The target is acyl carrier protein from Actinomycetota, possibly a single domain of it: MRKKGELVSDHTYEDRLAIREALQQFGRLNRPVAQLSDDSDLFAVGFTSHATVNVMLAIEDALDIEFPDELLNRSTFASIDSLAGAVQLSRGQL

The starting binder is a nanobody, numbered sequentially along its chain: EVQLVESGGGLVQPGGSLRLSCTTSTSISKFAFLGWYRQAPGKQRELVASILITGFADYADSMKGRFTISRDNARNTVFLEMNNLTTEDTAVYYCNAIRIIRRGKALDYWGQGTQVTVSS

Predicted complex (target, then binder):
């Protein structure tokens, strides 16, 4: 638990770890998540629109956030980088 | 309680077309995910097509170019247009919807299915 001294920018490592674990557990990708860089195209390695919902739900649970509906699009789920950006937006939204 | 009702299945000749409909008992705009699955006898249920609330549509590789998913929010209906059908498309087709309620929690809904039979 890393709550002390936590800033918005301090979430970056924790966010990406949660994203990678959600992708490994629910992404149904055709290769191990450990082989992917943060900018790898997830749809090129077997990510589907159905899996995106399951991965999103796992991320929301792990990070205690809610994704706005407008972020449920292809560009959000295209990479670990884009997912990390969506997580940041969901914390600081409005 | 949310209910999904499929219609439009039936018997069609190879090369033919069908349009499946799935009507929801609540506003279709509340679902993050709408999808069509199918199950042929002796096979596992498989995803055919899906559409997210944003309009992002996706298809199984074998359905690309032949099948189109769309939604009509005014009629609370999701459609599957199926073209160039073959006997391998014979299956029960199921509508599926997912509504996100809150953090990490969703409700998953299934229709009863509609039979599609492709035979000469």

All structures and effects described here are predicted by a model, and none has been checked by experiment.

## Positions 53, 56 and 103

What happens when the binder takes methionine in place of Ile53 and glutamine in place of Phe56, both in CDR2, with phenylalanine in place of Arg103 in CDR3? The combination is predicted to be deleterious. Neither this candidate nor the starting baseline docks reliably, so contacts cannot explain why.

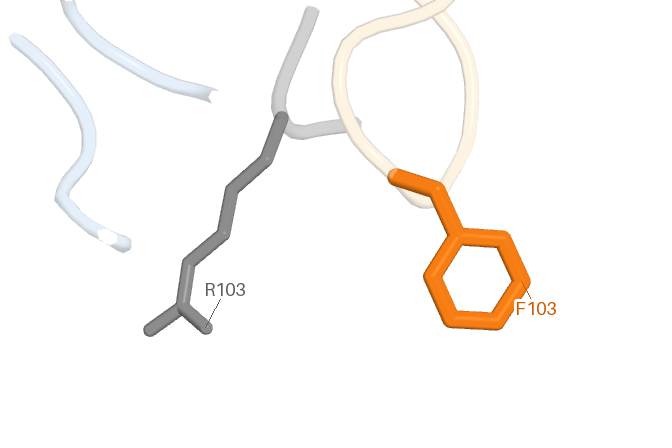
Phenylalanine in place of Arg103, old binder overlaid on the new pose, with old side chains gray, new ones orange and target residues blue, though none is near enough to draw here. Only one of the repeated predictions is pictured each time, with dashes for its possible hydrogen bonds; the text goes by what most predictions agree on, which may be fewer bonds.

## Position 103

How about proline in place of Arg103? The predicted effect is neutral. Proline removes a charge and restricts the backbone, but the binder's placement stays uncertain and the baseline stands.

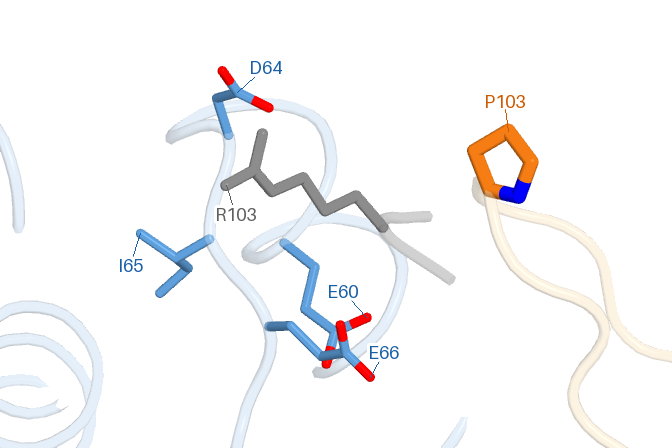
Proline in place of Arg103, with target Glu60, Asp64, Ile65 and Glu66.

## Position 53

Does leucine in place of Ile53 matter? This too is predicted to be neutral. Trading one hydrophobic isomer for another leaves the docking unresolved, and isoleucine stays.

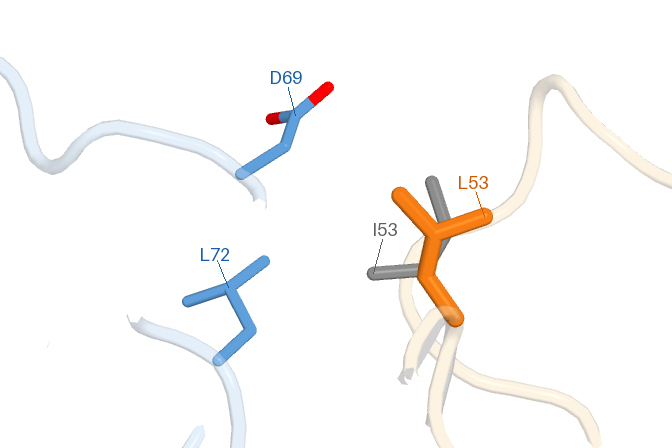
Leucine in place of Ile53, with target Asp69 and Leu72.

## Positions 50, 53 and 58

What if CDR2 carries glycine in place of Ser50, alanine in place of Ile53 and glycine in place of Asp58? Together they are predicted to diminish binding. All shorten side chains, but with no dependable interface to inspect, the cause is unclear.

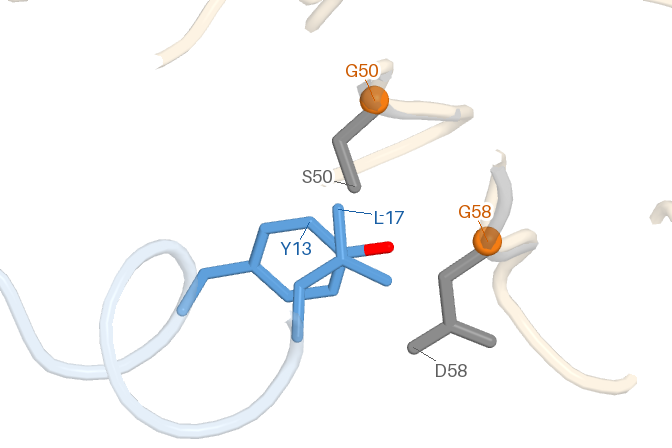
Glycine in place of Asp58 and Ser50, old binder overlaid on the new pose, with target Tyr13 and Leu17.

## Position 52

How does isoleucine in place of CDR2's Leu52 fare? It is predicted to be deleterious. The branch moves closer to the backbone, but the complex remains too uncertain to show why that matters.

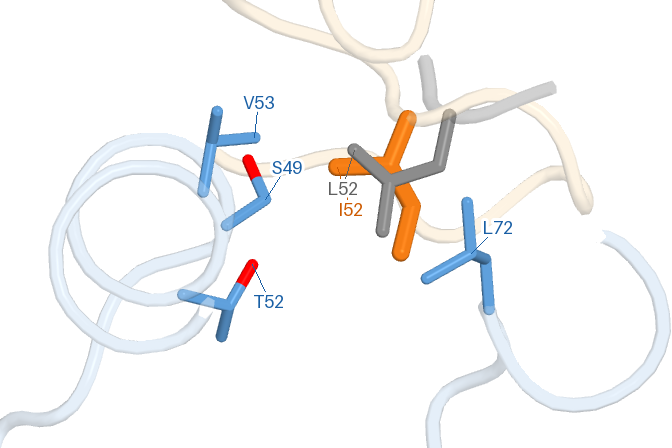
Isoleucine in place of Leu52, with target Ser49, Thr52, Val53 and Leu72.

## Positions 32, 54 and 56

What about tryptophan in place of Ala32 in CDR1, with alanine in place of Thr54 and isoleucine in place of Phe56 in CDR2? This candidate is predicted to diminish binding. It has no settled placement either, and no single mutation can be blamed. The starting sequence remains the baseline.

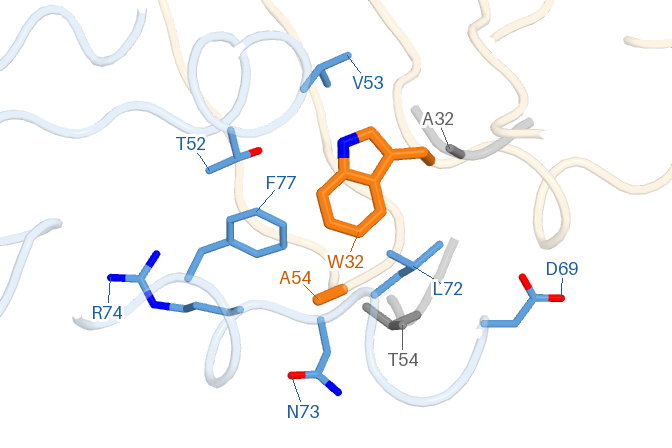
Tryptophan in place of Ala32 and alanine in place of Thr54, with target residues including Asp69, Leu72, Asn73 and Arg74.

## Position 56

What does tryptophan in place of Phe56 do? It is predicted to boost binding greatly. The binder now docks in a defined way, with Trp56 against the target's Phe43, Ser49, Thr52, Asn73 and Arg74. The larger ring system probably covers this partly aromatic, partly polar patch as phenylalanine cannot. This candidate becomes the baseline.

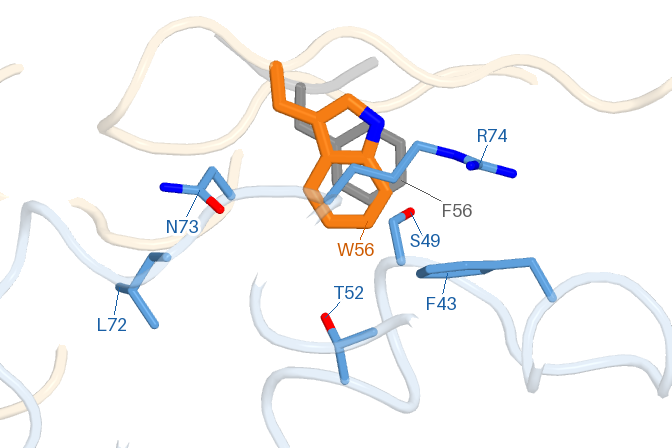
Tryptophan in place of Phe56, with target Phe43, Ser49, Thr52, Leu72, Asn73 and Arg74.

## Position 53 again

Where does aspartate in place of Ile53 lead? The prediction is strongly deleterious. Isoleucine rests against the target's Asp69 and Leu72, and with aspartate the defined docking disappears. A negative charge plausibly suits neither an acidic neighbour nor a hydrophobic one. Isoleucine stays.

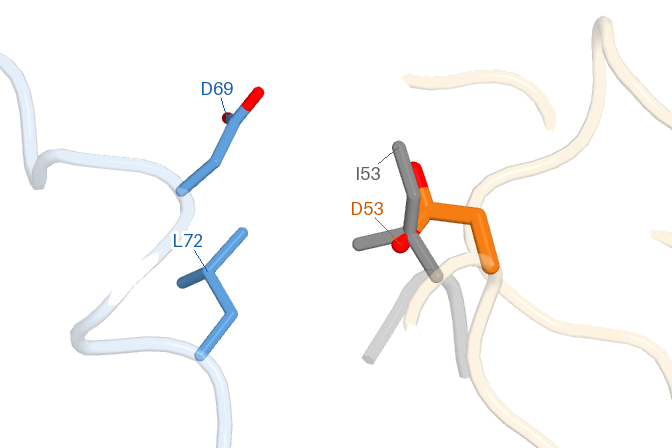
Aspartate in place of Ile53, with target Asp69 and Leu72.

## Position 52 again

And methionine in place of Leu52? This mutation is predicted to be beneficial. Leucine touches the target's Leu72, whereas methionine meets its Val53. A flexible, unbranched chain may fit this hydrophobic surface better than branched leucine or isoleucine. Met52 joins Trp56 in the baseline.

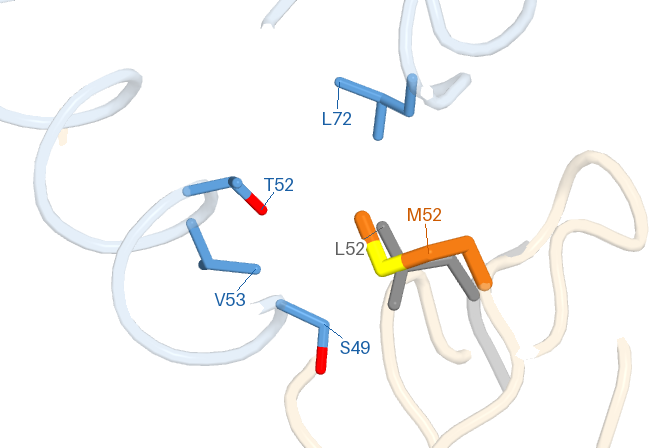
Methionine in place of Leu52, with target Ser49, Thr52, Val53 and Leu72.

## An acid at position 104

What comes of aspartate in place of Gly104 in CDR3? It is predicted to diminish binding. Glycine only grazes the target's Leu57 and Glu60, while aspartate presses against its Asp61, where like charges probably repel. The binder's Thr54 also loses contact with target Asn73. The baseline is unchanged.

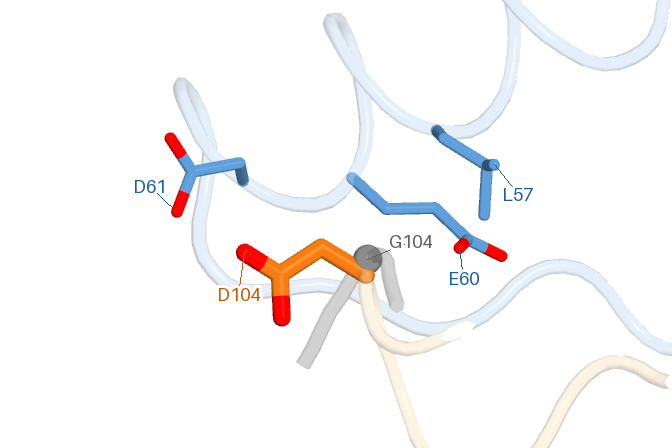
Aspartate in place of Gly104, with target Leu57, Glu60 and Asp61.

## Valine at position 104

Is uncharged valine in place of Gly104 any different? It is also predicted to be deleterious. Valine finds no lasting partner, and the interface shifts. The binder's Ile100 gains target Val53, and its Arg102 forms a salt bridge with Glu60 and a hydrogen bond to the Phe67 backbone. But the binder's Met52, Ile53 and Thr54 lose target Val53, Asp69 and Asn73, respectively. The CDR2 losses apparently outweigh the CDR3 gains.

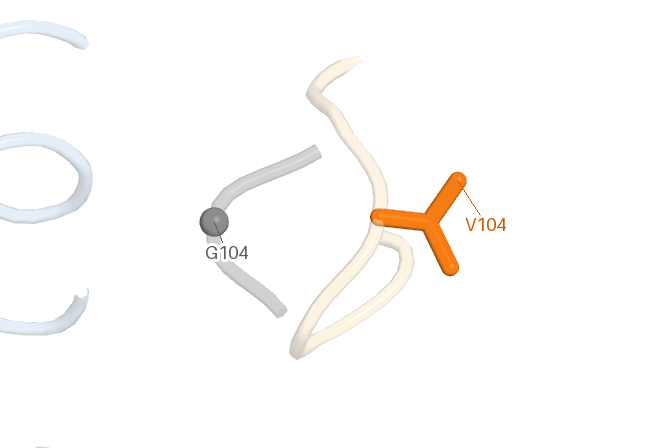
Valine in place of Gly104, old binder overlaid on the new pose, with no target residue near enough to draw.

## Leucine at position 104

What about leucine in place of Gly104? Again, the mutation is predicted to diminish binding. Leucine makes no consistent contact, while the binder's Ile98 and Ile100 lose target Val53 and Met56, respectively. Every replacement disturbs contacts elsewhere, suggesting that the loop depends on glycine's small size or backbone freedom. Glycine stays.

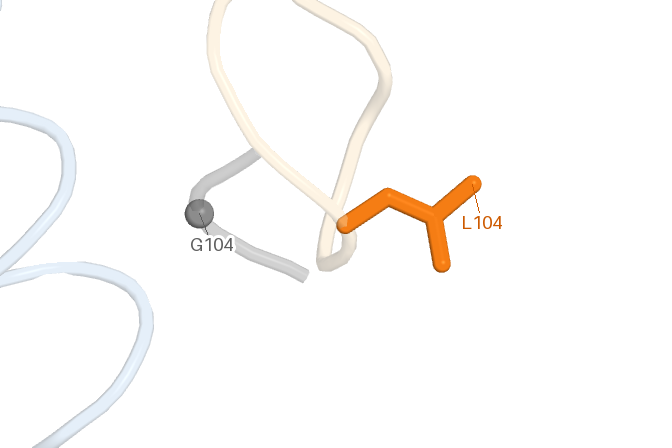
Leucine in place of Gly104, old binder overlaid on the new pose, with no target residue near enough to draw.

## Position 54

How much does asparagine in place of Thr54 change? It is predicted to diminish binding sharply. Threonine nestles against the target's Glu70, Leu72 and Asn73 and hydrogen-bonds to the Leu72 backbone. Asparagine keeps that bond and the Asn73 contact but loses the close fit against Glu70 and Leu72. The hydrogen bond alone seems insufficient, and threonine stays.

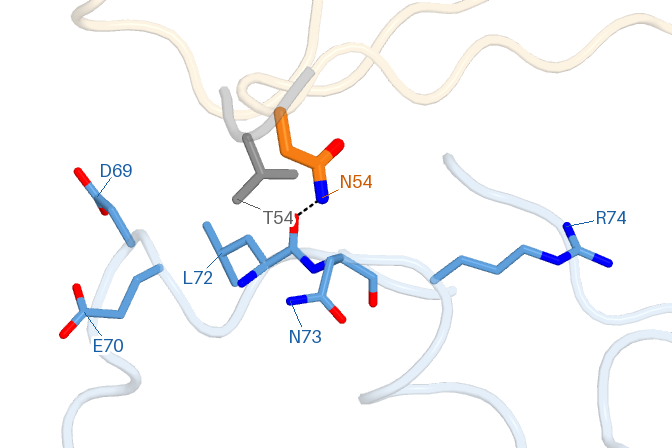
Asparagine in place of Thr54, with target Asp69, Glu70, Leu72, Asn73 and Arg74.

## Position 33

What happens with tryptophan in place of Phe33 in CDR1? A strongly deleterious effect is predicted. Phenylalanine lies against the target's Ser49, His50 and Val53. Tryptophan loses Ser49, and the binder's framework Tyr37 no longer rests against His50. The same enlargement that helps at position 56 probably crowds this site, so phenylalanine remains.

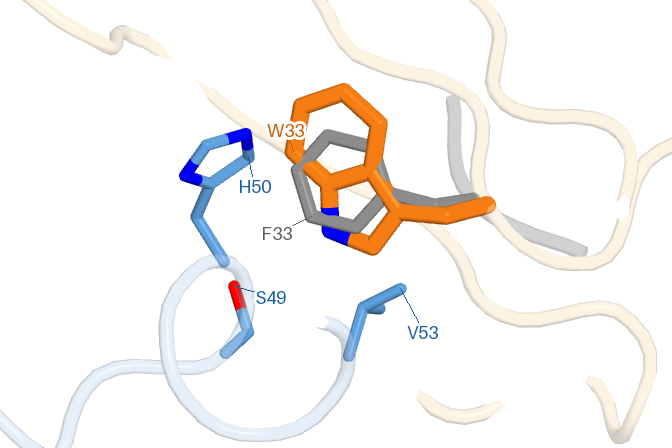
Tryptophan in place of Phe33, with target Ser49, His50 and Val53.

## Positions 100, 102 and 108

How does CDR3 respond to valine in place of Ile100, glycine in place of Arg102 and glutamate in place of Asp108? The set is predicted to be beneficial. Valine retains isoleucine's contacts with target Met56 and Leu57. Glycine gives up arginine's salt bridge with target Glu66, only brushing that residue and Glu60. Glutamate hydrogen-bonds to target His50, whereas the shorter aspartate has no stable partner. That extra reach may help, but no mutation is isolated, so the credit belongs to the set. All three enter the baseline.

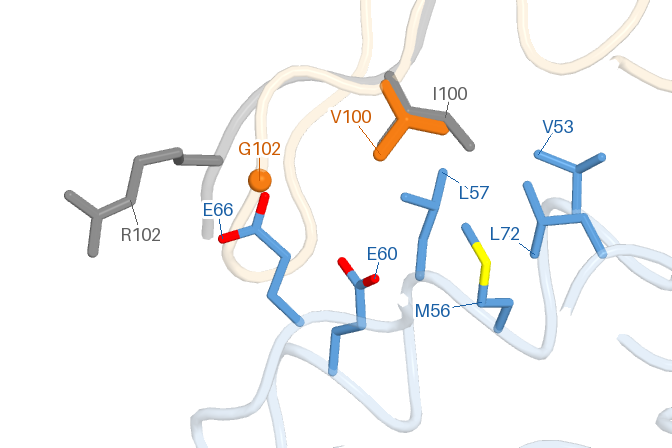
Valine in place of Ile100 and glycine in place of Arg102, with target residues including Met56, Leu57, Glu60 and Glu66.

## Position 54 again

What does isoleucine in place of Thr54 bring? It is predicted to be strongly deleterious. Threonine's contacts with target Glu70, Leu72 and Asn73 give way to an uncertain placement of the whole binder. Isoleucine is branched like threonine, but is larger and has no hydroxyl to offer the Leu72 backbone. Alongside asparagine, this suggests a need for both compact shape and hydrogen bonding. Threonine is kept.

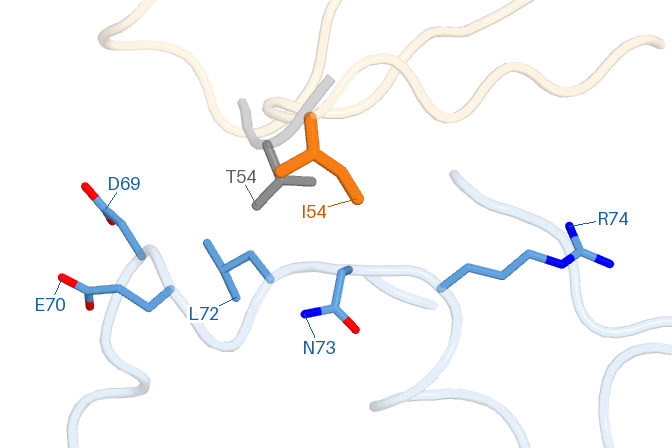
Isoleucine in place of Thr54, with target Asp69, Glu70, Leu72, Asn73 and Arg74.

## Position 58

Does glutamate in place of Asp58 make a difference? Its predicted effect is neutral. Aspartate just skims the target's Ser49, while glutamate sits against it and forms a salt bridge with target Arg74. The added contacts do not explain the lack of benefit, though solvent-exposed salt bridges often contribute little. The baseline keeps aspartate.

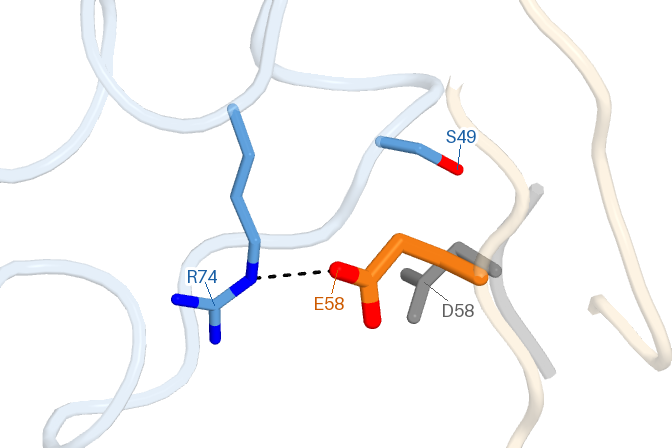
Glutamate in place of Asp58, with target Ser49 and Arg74.

## What this target wants

The best design carries the mutations to Met52, Trp56, Val100, Gly102 and Glu108. It has a confidently modelled interface and is predicted to bind far better than the start: EVQLVESGGGLVQPGGSLRLSCTTSTSISKFAFLGWYRQAPGKQRELVASIMITGWADYADSMKGRFTISRDNARNTVFLEMNNLTTEDTAVYYCNAIRVIGRGKALEYWGQGTQVTVSS

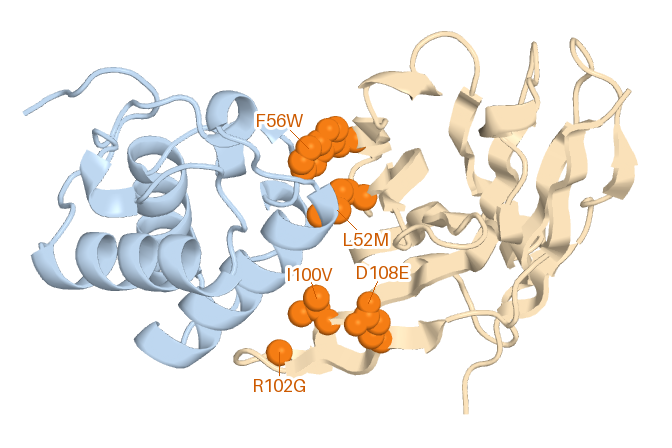
The whole final complex, target pale blue and binder pale orange, with side chains that differ from the start as orange spheres.

In CDR2, the predictions favor a large aromatic, Trp56, against the target's Phe43, Ser49, Asn73 and Arg74, and a small hydroxyl-bearing residue, Thr54, at the backbone of target Leu72. Between and beside these anchors they favor hydrophobic side chains: Ile53 against target Asp69 and Leu72, and flexible Met52 against target Val53.

The target's helical surface from Ser49 to Leu57 takes moderately sized nonpolar groups, supplied by the binder's Phe33, Ile98, Val100 and Ala106. Polar contacts complete the modelled interface. The binder's Tyr37 and Glu108 hydrogen-bond to target His50, Ser50 to target Ser49, and the Gly104 backbone to target Glu60, while binder Arg103 pairs with target Asp64.

The predictions disfavor acidic residues at binder positions 53 and 104, beside the target's Asp69 and Asp61. They also argue against enlarging Phe33, Thr54 or Gly104. Throughout, they reward preserving the close fit of these residues more reliably than adding a salt bridge.